The binder covered a largely helical patch on an SGNH/GDSL hydrolase family protein from Burkholderia, where exposed aromatic side chains lay among charged residues and adjoining loops. All structures and binding effects described here were predictions from computer-built interfaces, not measurements.

Target sequence: MMRRPAVDVLVIGDSHVRVFEHAWFQFMLPNVRFAVEYVPGATAIGIINRHSITSAWSRFETALDEIARDLVIVNLGEVDTGYSLWRLVETRGDTMSEIFDRAVNNYCEYIGDLSKRGSVLVLSAPLPTLNDEMARKNRGNAIREQVDATQRQRTELTLQFNARVMAFCAGIGVAYFDSSPFALGANGVVKDSWRRKDLDHHYARWPYARNLAHRLGPLLEDIGRACHRSRQDGTARKPGHEETQ

Starting binder, a 92-residue minibinder: MDKEKIEKLKKFLENKEKITIEDGIEILEIFAEDEDEKVSKLALELLKFAKNYPEFVKNLAILLAEGFVDIGLNKENLEEVRDVLEEFLKNR

Predicted starting complex, target first:
């Protein structure tokens, strides 16, 4: 067994980033150490609001300040496109176009700020997994009350959100990984194999974790080699404030 | 796998980072009693390695437990786990 350079990864986002806690990462990426900081219900539209109800900005800043890493992985947007933007249209009279653009722009501003502090990888927001019947029956999920949008409509909005964020990342040289092609079924909504068998709005973790571990491996290996060379040159990592790490 | 066993697996997974080697063995013993022979045979095979490779076996027990709770693991999924075991044995 050949030694590979260690890679330290800070993961920030909503509850979907807990996928990095899955055991598949231990087996497939044993040289990668994940620190996961998640805020349930965190939104893309709210991420630049330092005083948001979820305190997401504050919690992520604490992690960024305190946790040394070679890479930040960030994932937001599913709460927006799967739920909260639809509620805002229904309750405030905003157009979807206006609040969708705001969510994209706020998230892209945040991504841009992160990228000044070190290497960043952005993940696509997960596609909605609850079909229309399950969404109506999943009343015990406090953040997933029924919205007046079908699974297909929520999927289409999420794909548009991901396309906009991906284009922004490409324009500023930030890495982006899109899970959607692996999760999306031929019928235009998520595959059954990526749906959890309980009535839950997250991707099934087995296929999601396995796909991420497989697809991110080369990128993480490249980062590990770059960081190994830097450490051999006497460059030390410092938590959260080196812009050129 | 019956509901009682699934709930026991869920309790282990609530604190994955605190699962001990003994817990991993207990998880595999739950699987060894499964009605599906593909599951029980894999679990019994893994138990043979527990003395010599306790951390590896513990981590595979966690992987199996996560899979059953999450998706209920089919034949293809179990083959994916067997590939992990085979790769490990090649490199030892």

The target offered a hydrophobic face made of Ala23, Trp24, Phe27 and Trp206, bordered by Glu21, His22, Arg196, Lys197, Arg205 and Arg210. The binder met it mainly with helices 4 and 5. Each mutant was compared with the parent, meaning the best design up to that point, and every substitution was in the binder.

The first mutant, G67M with G72Q, ranked far worse. Binder Gly67, in helix 4, had grazed the target's Trp206, and Gly72, in the following loop, had grazed its Lys197. The mutant could not be placed reliably. Possibly there was no room for side chains, or the loop needed glycine's flexibility.

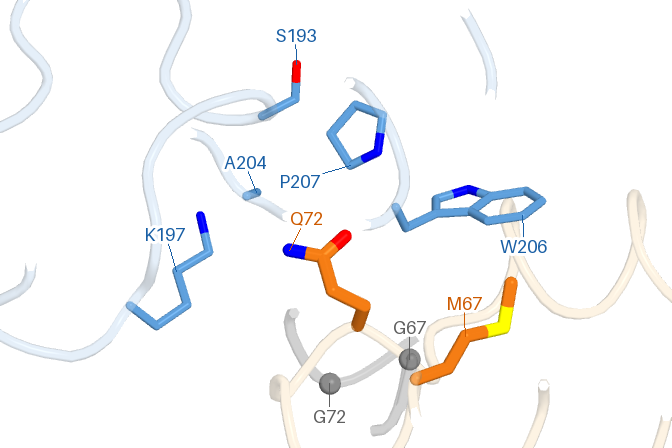
G67M and G72Q with target Lys197, Ala204 and Trp206, showing old side chains in gray, new ones in orange and target residues in blue. Each close-up shows one of several predicted models, with close polar atoms joined by dashes; the text follows the consensus of the predictions, so the two can differ.

L63I, F68Y and V69S, all in helix 4, together ranked worse. Binder Leu63 had nestled against target Ala23, Trp24, Phe27 and Trp206, whereas isoleucine, in an altered pose, only brushed His22 and Arg205. Positions 68 and 69 lost their faint contact with target Lys197. Leaving the hydrophobic face was a plausible cost.

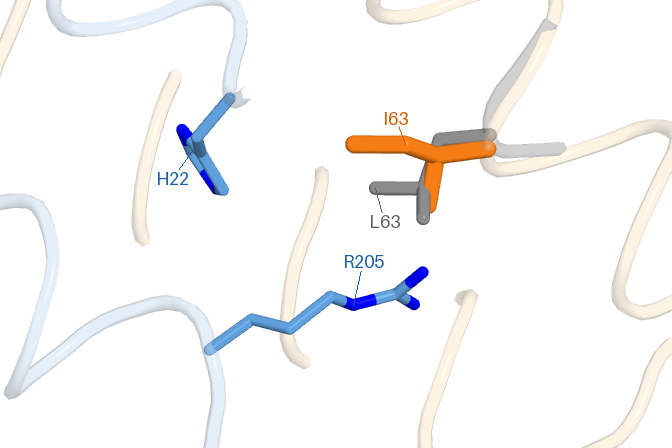
L63I with target His22 and Arg205, the old binder superimposed on the new pose.

The combination of L63Y, L73F and E80S was predicted to be harmful, and gave no dependable binding mode. Binder Leu73 had rested on target Trp206, while Glu80, in helix 5, had touched Trp24, hydrogen-bonded to Trp206 and formed a salt bridge with Arg210. Serine could offer neither that reach nor the charge, and the two new rings may have fitted poorly.

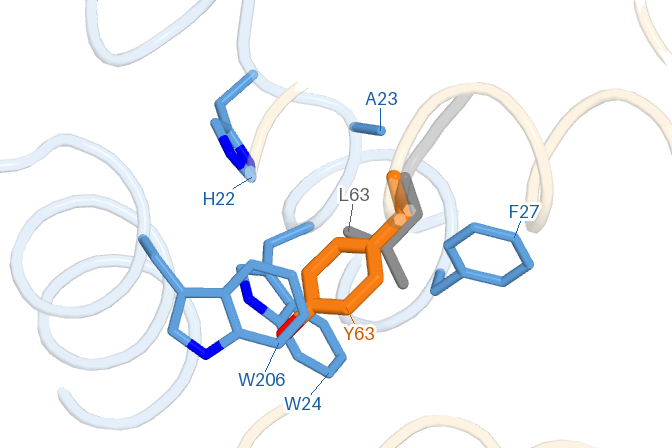
L63Y superimposed on the parent's pose, with target Ala23, Trp24, Phe27 and Trp206.

With L63M, E66Q and E80V, the design ranked far worse. Binder Glu66 had lain against target His22 and hydrogen-bonded to the Ala23 backbone, but the mutant's position was too uncertain to follow those contacts. Valine removed the charge facing target Arg210, and flexible methionine may have been an imperfect stand-in for leucine.

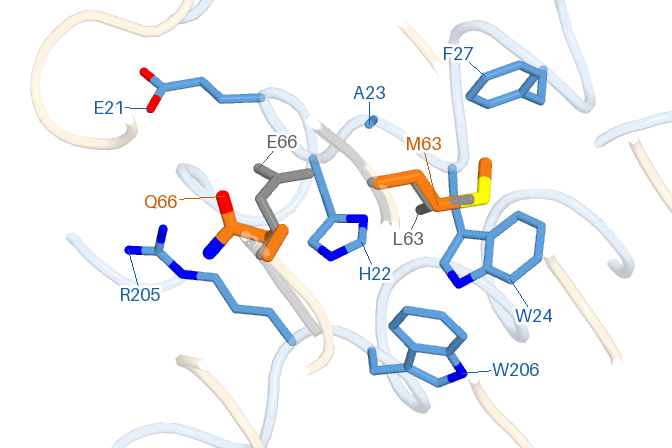
L63M and E66Q overlaid on the parent's pose, with target His22, Ala23, Trp24, Phe27 and Trp206.

D70E paired with V84L was predicted to be helpful. Like the aspartate before it, binder Glu70 in helix 4 formed a salt bridge with target Arg196 and hydrogen bonds to the backbone of Arg205 and Trp206. It also lay against Arg196 and added a main-chain hydrogen bond with Lys197. Leu84, in helix 5, kept valine's contacts with target Trp24 and Phe27. Each side chain kept its chemistry while gaining a carbon, and either may have improved the fit. This mutant became the parent.

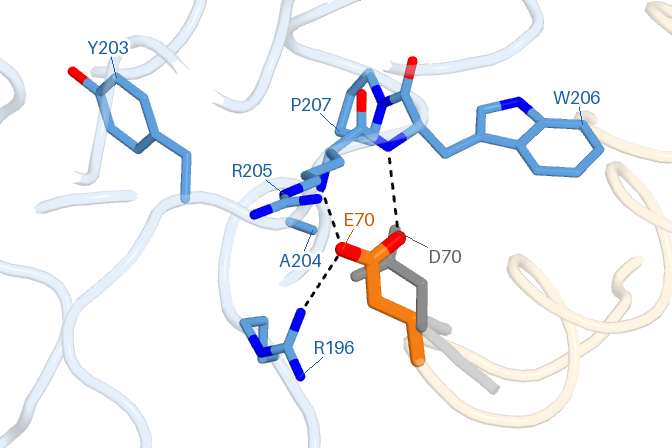
D70E with target Arg196, Ala204, Arg205 and Trp206.

Adding E66Q, V69D and N77Q ranked far worse and left the placement unresolved. In the new parent, binder Glu66 only skimmed target His22 and Arg205, Val69 had no persistent partner, and Asn77 in helix 5 leaned on Trp206. These modest contacts did not explain so large a drop, although aspartate is generally a poor helix former.

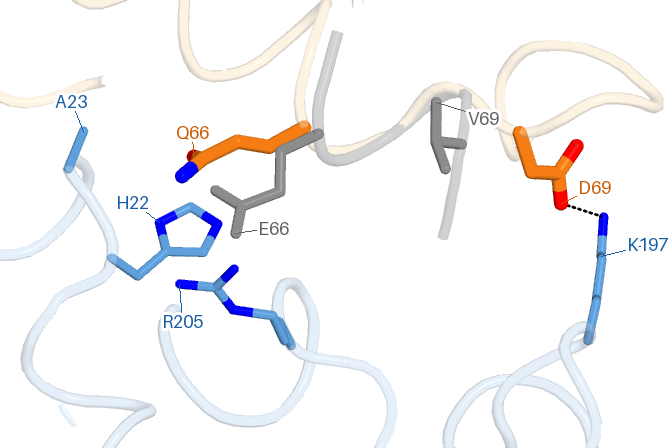
E66Q and V69D with target His22, Ala23, Lys197 and Arg205.

A mutant carrying K16N, N59T and N77W was predicted to be very harmful. Binder Lys16, in a loop, had sat near the like charge of target Arg205, while Asn59 touched Phe27 and Asn77 touched Trp206. No convincing complex emerged. Any relief from removing the charge was perhaps outweighed by a branched threonine in helix 4 or a bulky tryptophan at 77.

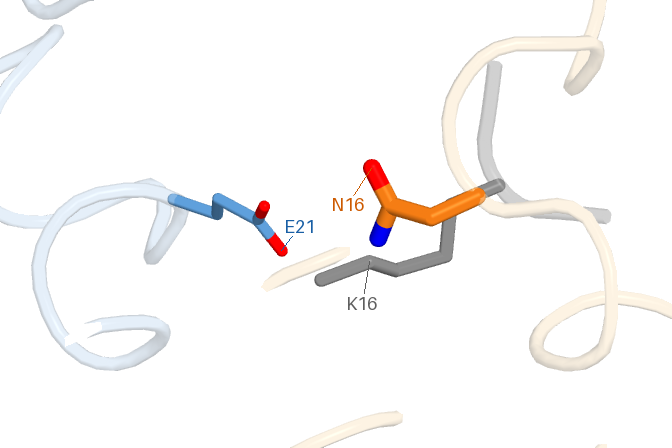
K16N placed on the parent's pose, with target Glu21.

E66A, E70A and I71L as a group ranked far worse, with no trustworthy pose. Alanine at binder position 70 removed the carboxylate that had paired with target Arg196 and reached the backbone of Arg205 and Trp206. That seemed the likeliest cause, though the branching of binder Ile71, which lay on target Trp206, changed too.

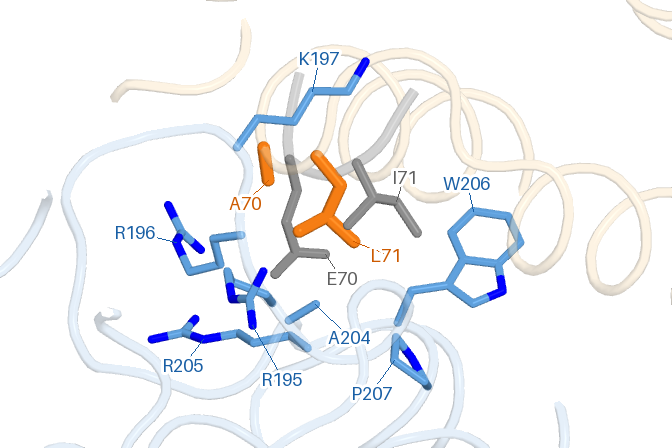
E70A and I71L overlaid on the parent's pose, with target Arg196, Lys197, Arg205 and Trp206.

The mutant with K16V, E17P and E66Q ranked far better. Valine removed the positive charge near target Arg205 and lightly touched Glu21. Binder Pro17 settled against that same Glu21, where glutamate had found no lasting contact. Gln66 lay against target His22 and hydrogen-bonded to both it and the Ala23 backbone. Binder Glu14, Asn59 and Ile62 gained contacts with target Arg18, Gln26 and Ala23, respectively, while a few around Ala204, Trp206 and Arg210 lapsed.

Removing two acidic side chains probably eased the approach to target Glu21. E66Q had also appeared in two poorly ranked mutants, however, so the gain could be assigned only to the trio, which was carried forward.

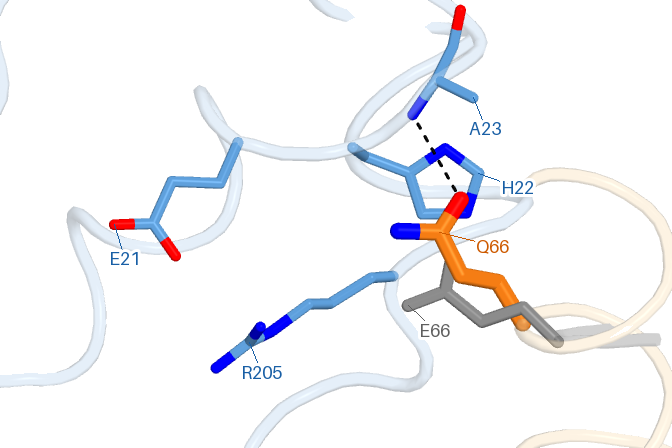
E66Q with target Glu21, His22, Ala23 and Arg205.

Introducing I62D, L63P and E70D was predicted to do great harm, and the binder found no clear seat. Aspartate put a charge where binder Ile62 had covered target Ala23. Proline replaced the central leucine and probably disrupted helix 4. Asp70 had been workable in the starting design, making it the weaker suspect.

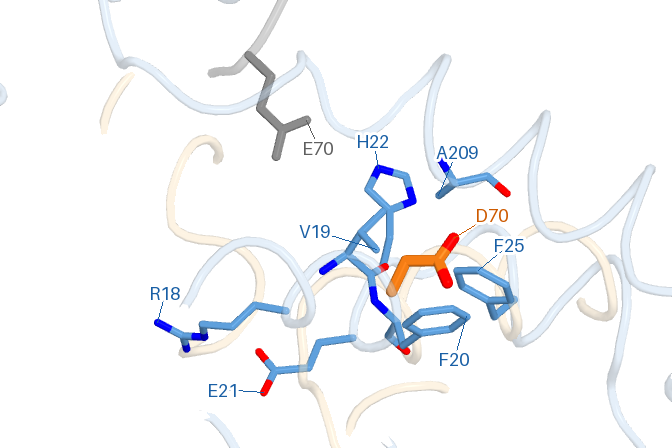
E70D superimposed on the parent's pose, with target Arg18, Glu21, His22 and Phe25.

Q66E together with F68H ranked far worse. Binder Glu66 still touched and hydrogen-bonded to target His22, but lost the bond to the Ala23 backbone. His68 lost the main-chain hydrogen bond that Phe68 had made to target Lys197. The result was consistent with a preference for neutral glutamine near target Glu21, without separating the two substitutions.

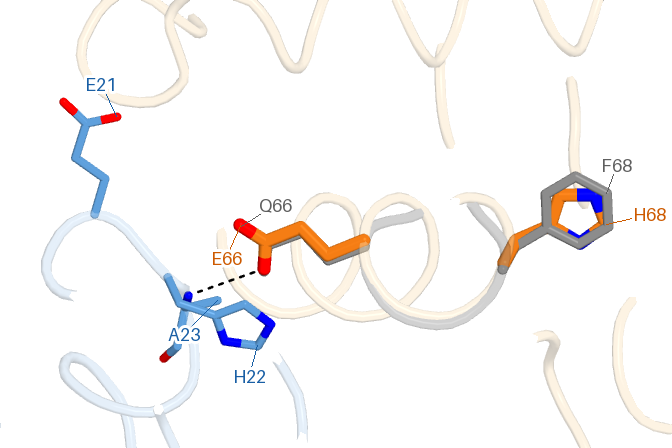
Q66E and F68H with target Glu21, His22 and Ala23.

For L60R, L63I and N77A the prediction was strongly harmful, with no well-defined complex. Arginine brought a charge where binder Leu60 had met target Phe27, isoleucine reshaped the central contact, and alanine shortened the side chain beside target Trp206. All three could have weakened coverage of the aromatic face.

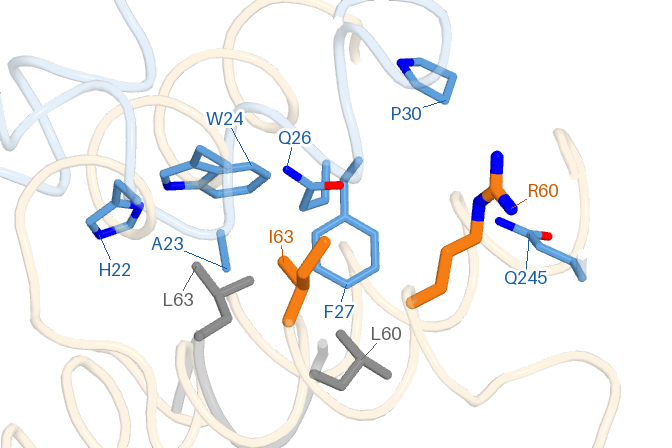
L60R and L63I laid over the parent's pose, with target Ala23, Trp24, Gln26 and Phe27.

The set F49Y, N77Q and R92Q ranked better. Binder Gln77 lay against target Trp206 as asparagine had, while position 49 in helix 3 and the terminal position 92 had no consistent target contact before or after. The contacts therefore offered no clear explanation, and N77Q had earlier been part of a mutant that ranked far worse. All three substitutions passed into the parent.

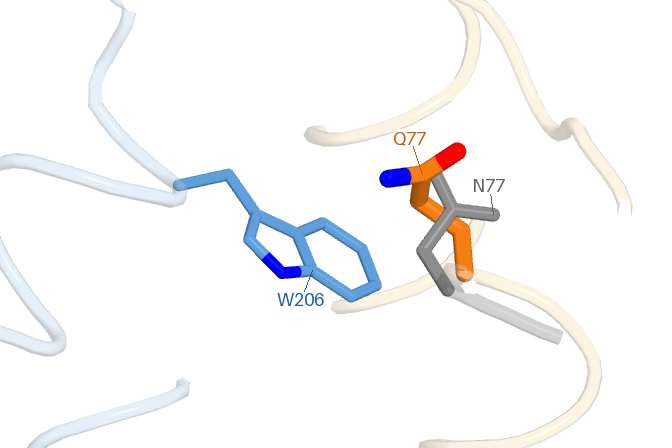
N77Q with target Trp206.

Combining L13H, L60W and V69S was predicted to be very harmful and left the pose in doubt. Binder Leu13, in helix 1, had only grazed target Arg18, and Val69 had grazed the Arg196 to Asp198 loop. Tryptophan may have been too large for Leu60's place against target Phe27, or the two polar replacements may have unsettled the binder's fold.

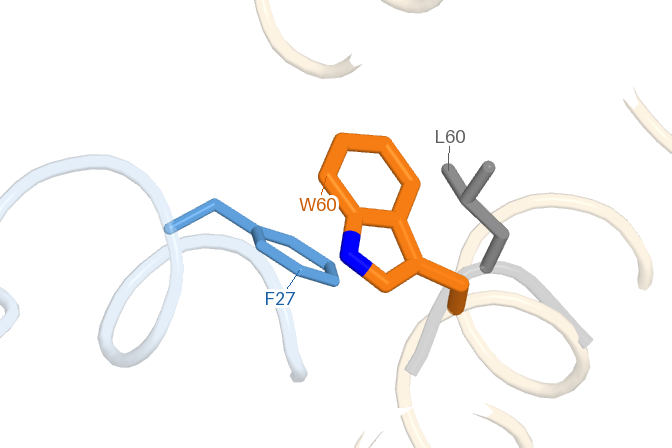
L60W with target Phe27.

I71H, G72S and E80Y jointly ranked far worse. Binder His71 lay against target Lys197 instead of Trp206, which Ser72 only brushed. Tyr80 stayed on Trp206, but lost Trp24 and exchanged the salt bridge with Arg210 for a hydrogen bond. Further away, the contacts of binder Pro17 with target Glu21, Gln66 with His22 (the hydrogen bond) and Glu70 with Lys197 were lost. Binder Val16 and Gln66 made new contacts with target Glu21, which apparently did not compensate.

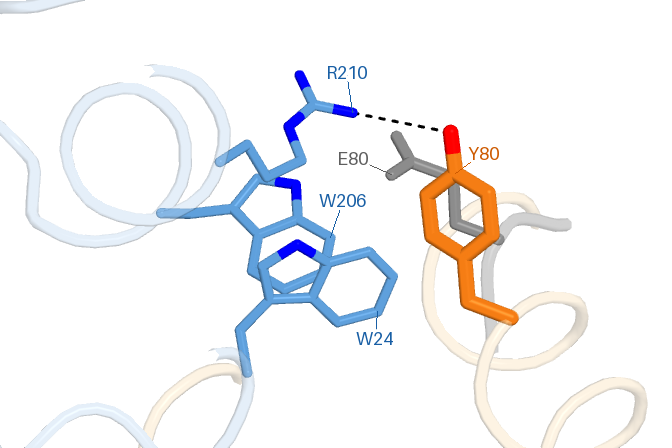
E80Y with target Trp24, Trp206 and Arg210.

N59Q with L63I also ranked far worse, and could not be positioned with any certainty. Binder Asn59 had touched target Gln26 and Phe27, and Leu63 had still spanned the hydrophobic face. Isoleucine branches closer to the backbone than leucine and may have fitted that space poorly, though the longer glutamine could have contributed.

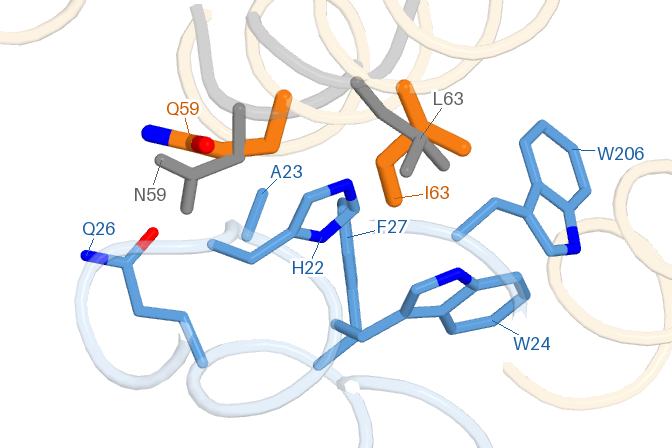
N59Q and L63I overlaid on the parent's pose, with target Ala23, Trp24, Gln26, Phe27 and Trp206.

The best design overall carried D70E, V84L, K16V, E17P, E66Q, F49Y, N77Q and R92Q. It ranked far better than the start, and its interface was predicted with confidence.

Final binder: MDKEKIEKLKKFLENVPKITIEDGIEILEIFAEDEDEKVSKLALELLKYAKNYPEFVKNLAILLAQGFVEIGLNKEQLEEVRDLLEEFLKNQ

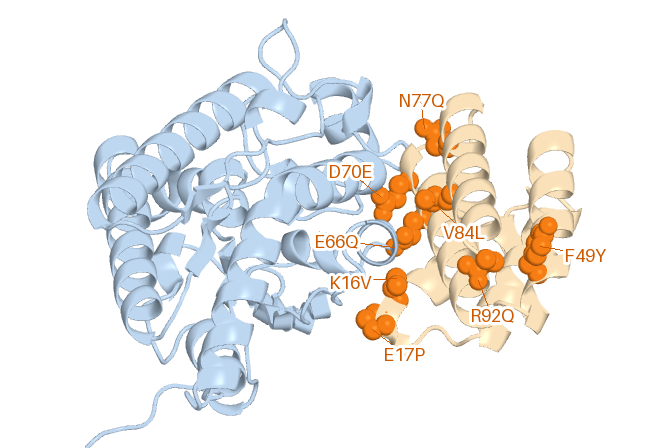
The whole final complex, with the target in pale blue, the binder in pale orange and side chains that differ from the start as orange spheres.

Taken together, the predictions favored a closely fitted hydrophobic center with polar anchors at its edges, although no substitution was tested alone. Binder Leu63 sat at that center, against target Ala23, Trp24, Phe27 and Trp206, and every mutant that replaced it ranked worse. Around it, binder Phe56, Leu60 and Leu84 covered target Phe27, Ile62 covered Ala23, and Ile71 and Gln77 lay on Trp206.

At the edges, the favored binder had acidic side chains facing the target's arginines, with Glu70 at Arg196 and Glu80 at Arg210. Near target Glu21 and His22, it had uncharged residues: Val16, Pro17 and the hydrogen-bonding Gln66. The predictions argued against removing either acidic anchor, placing charge or extra bulk at binder position 60, putting proline into helix 4, or giving side chains to Gly67 and Gly72.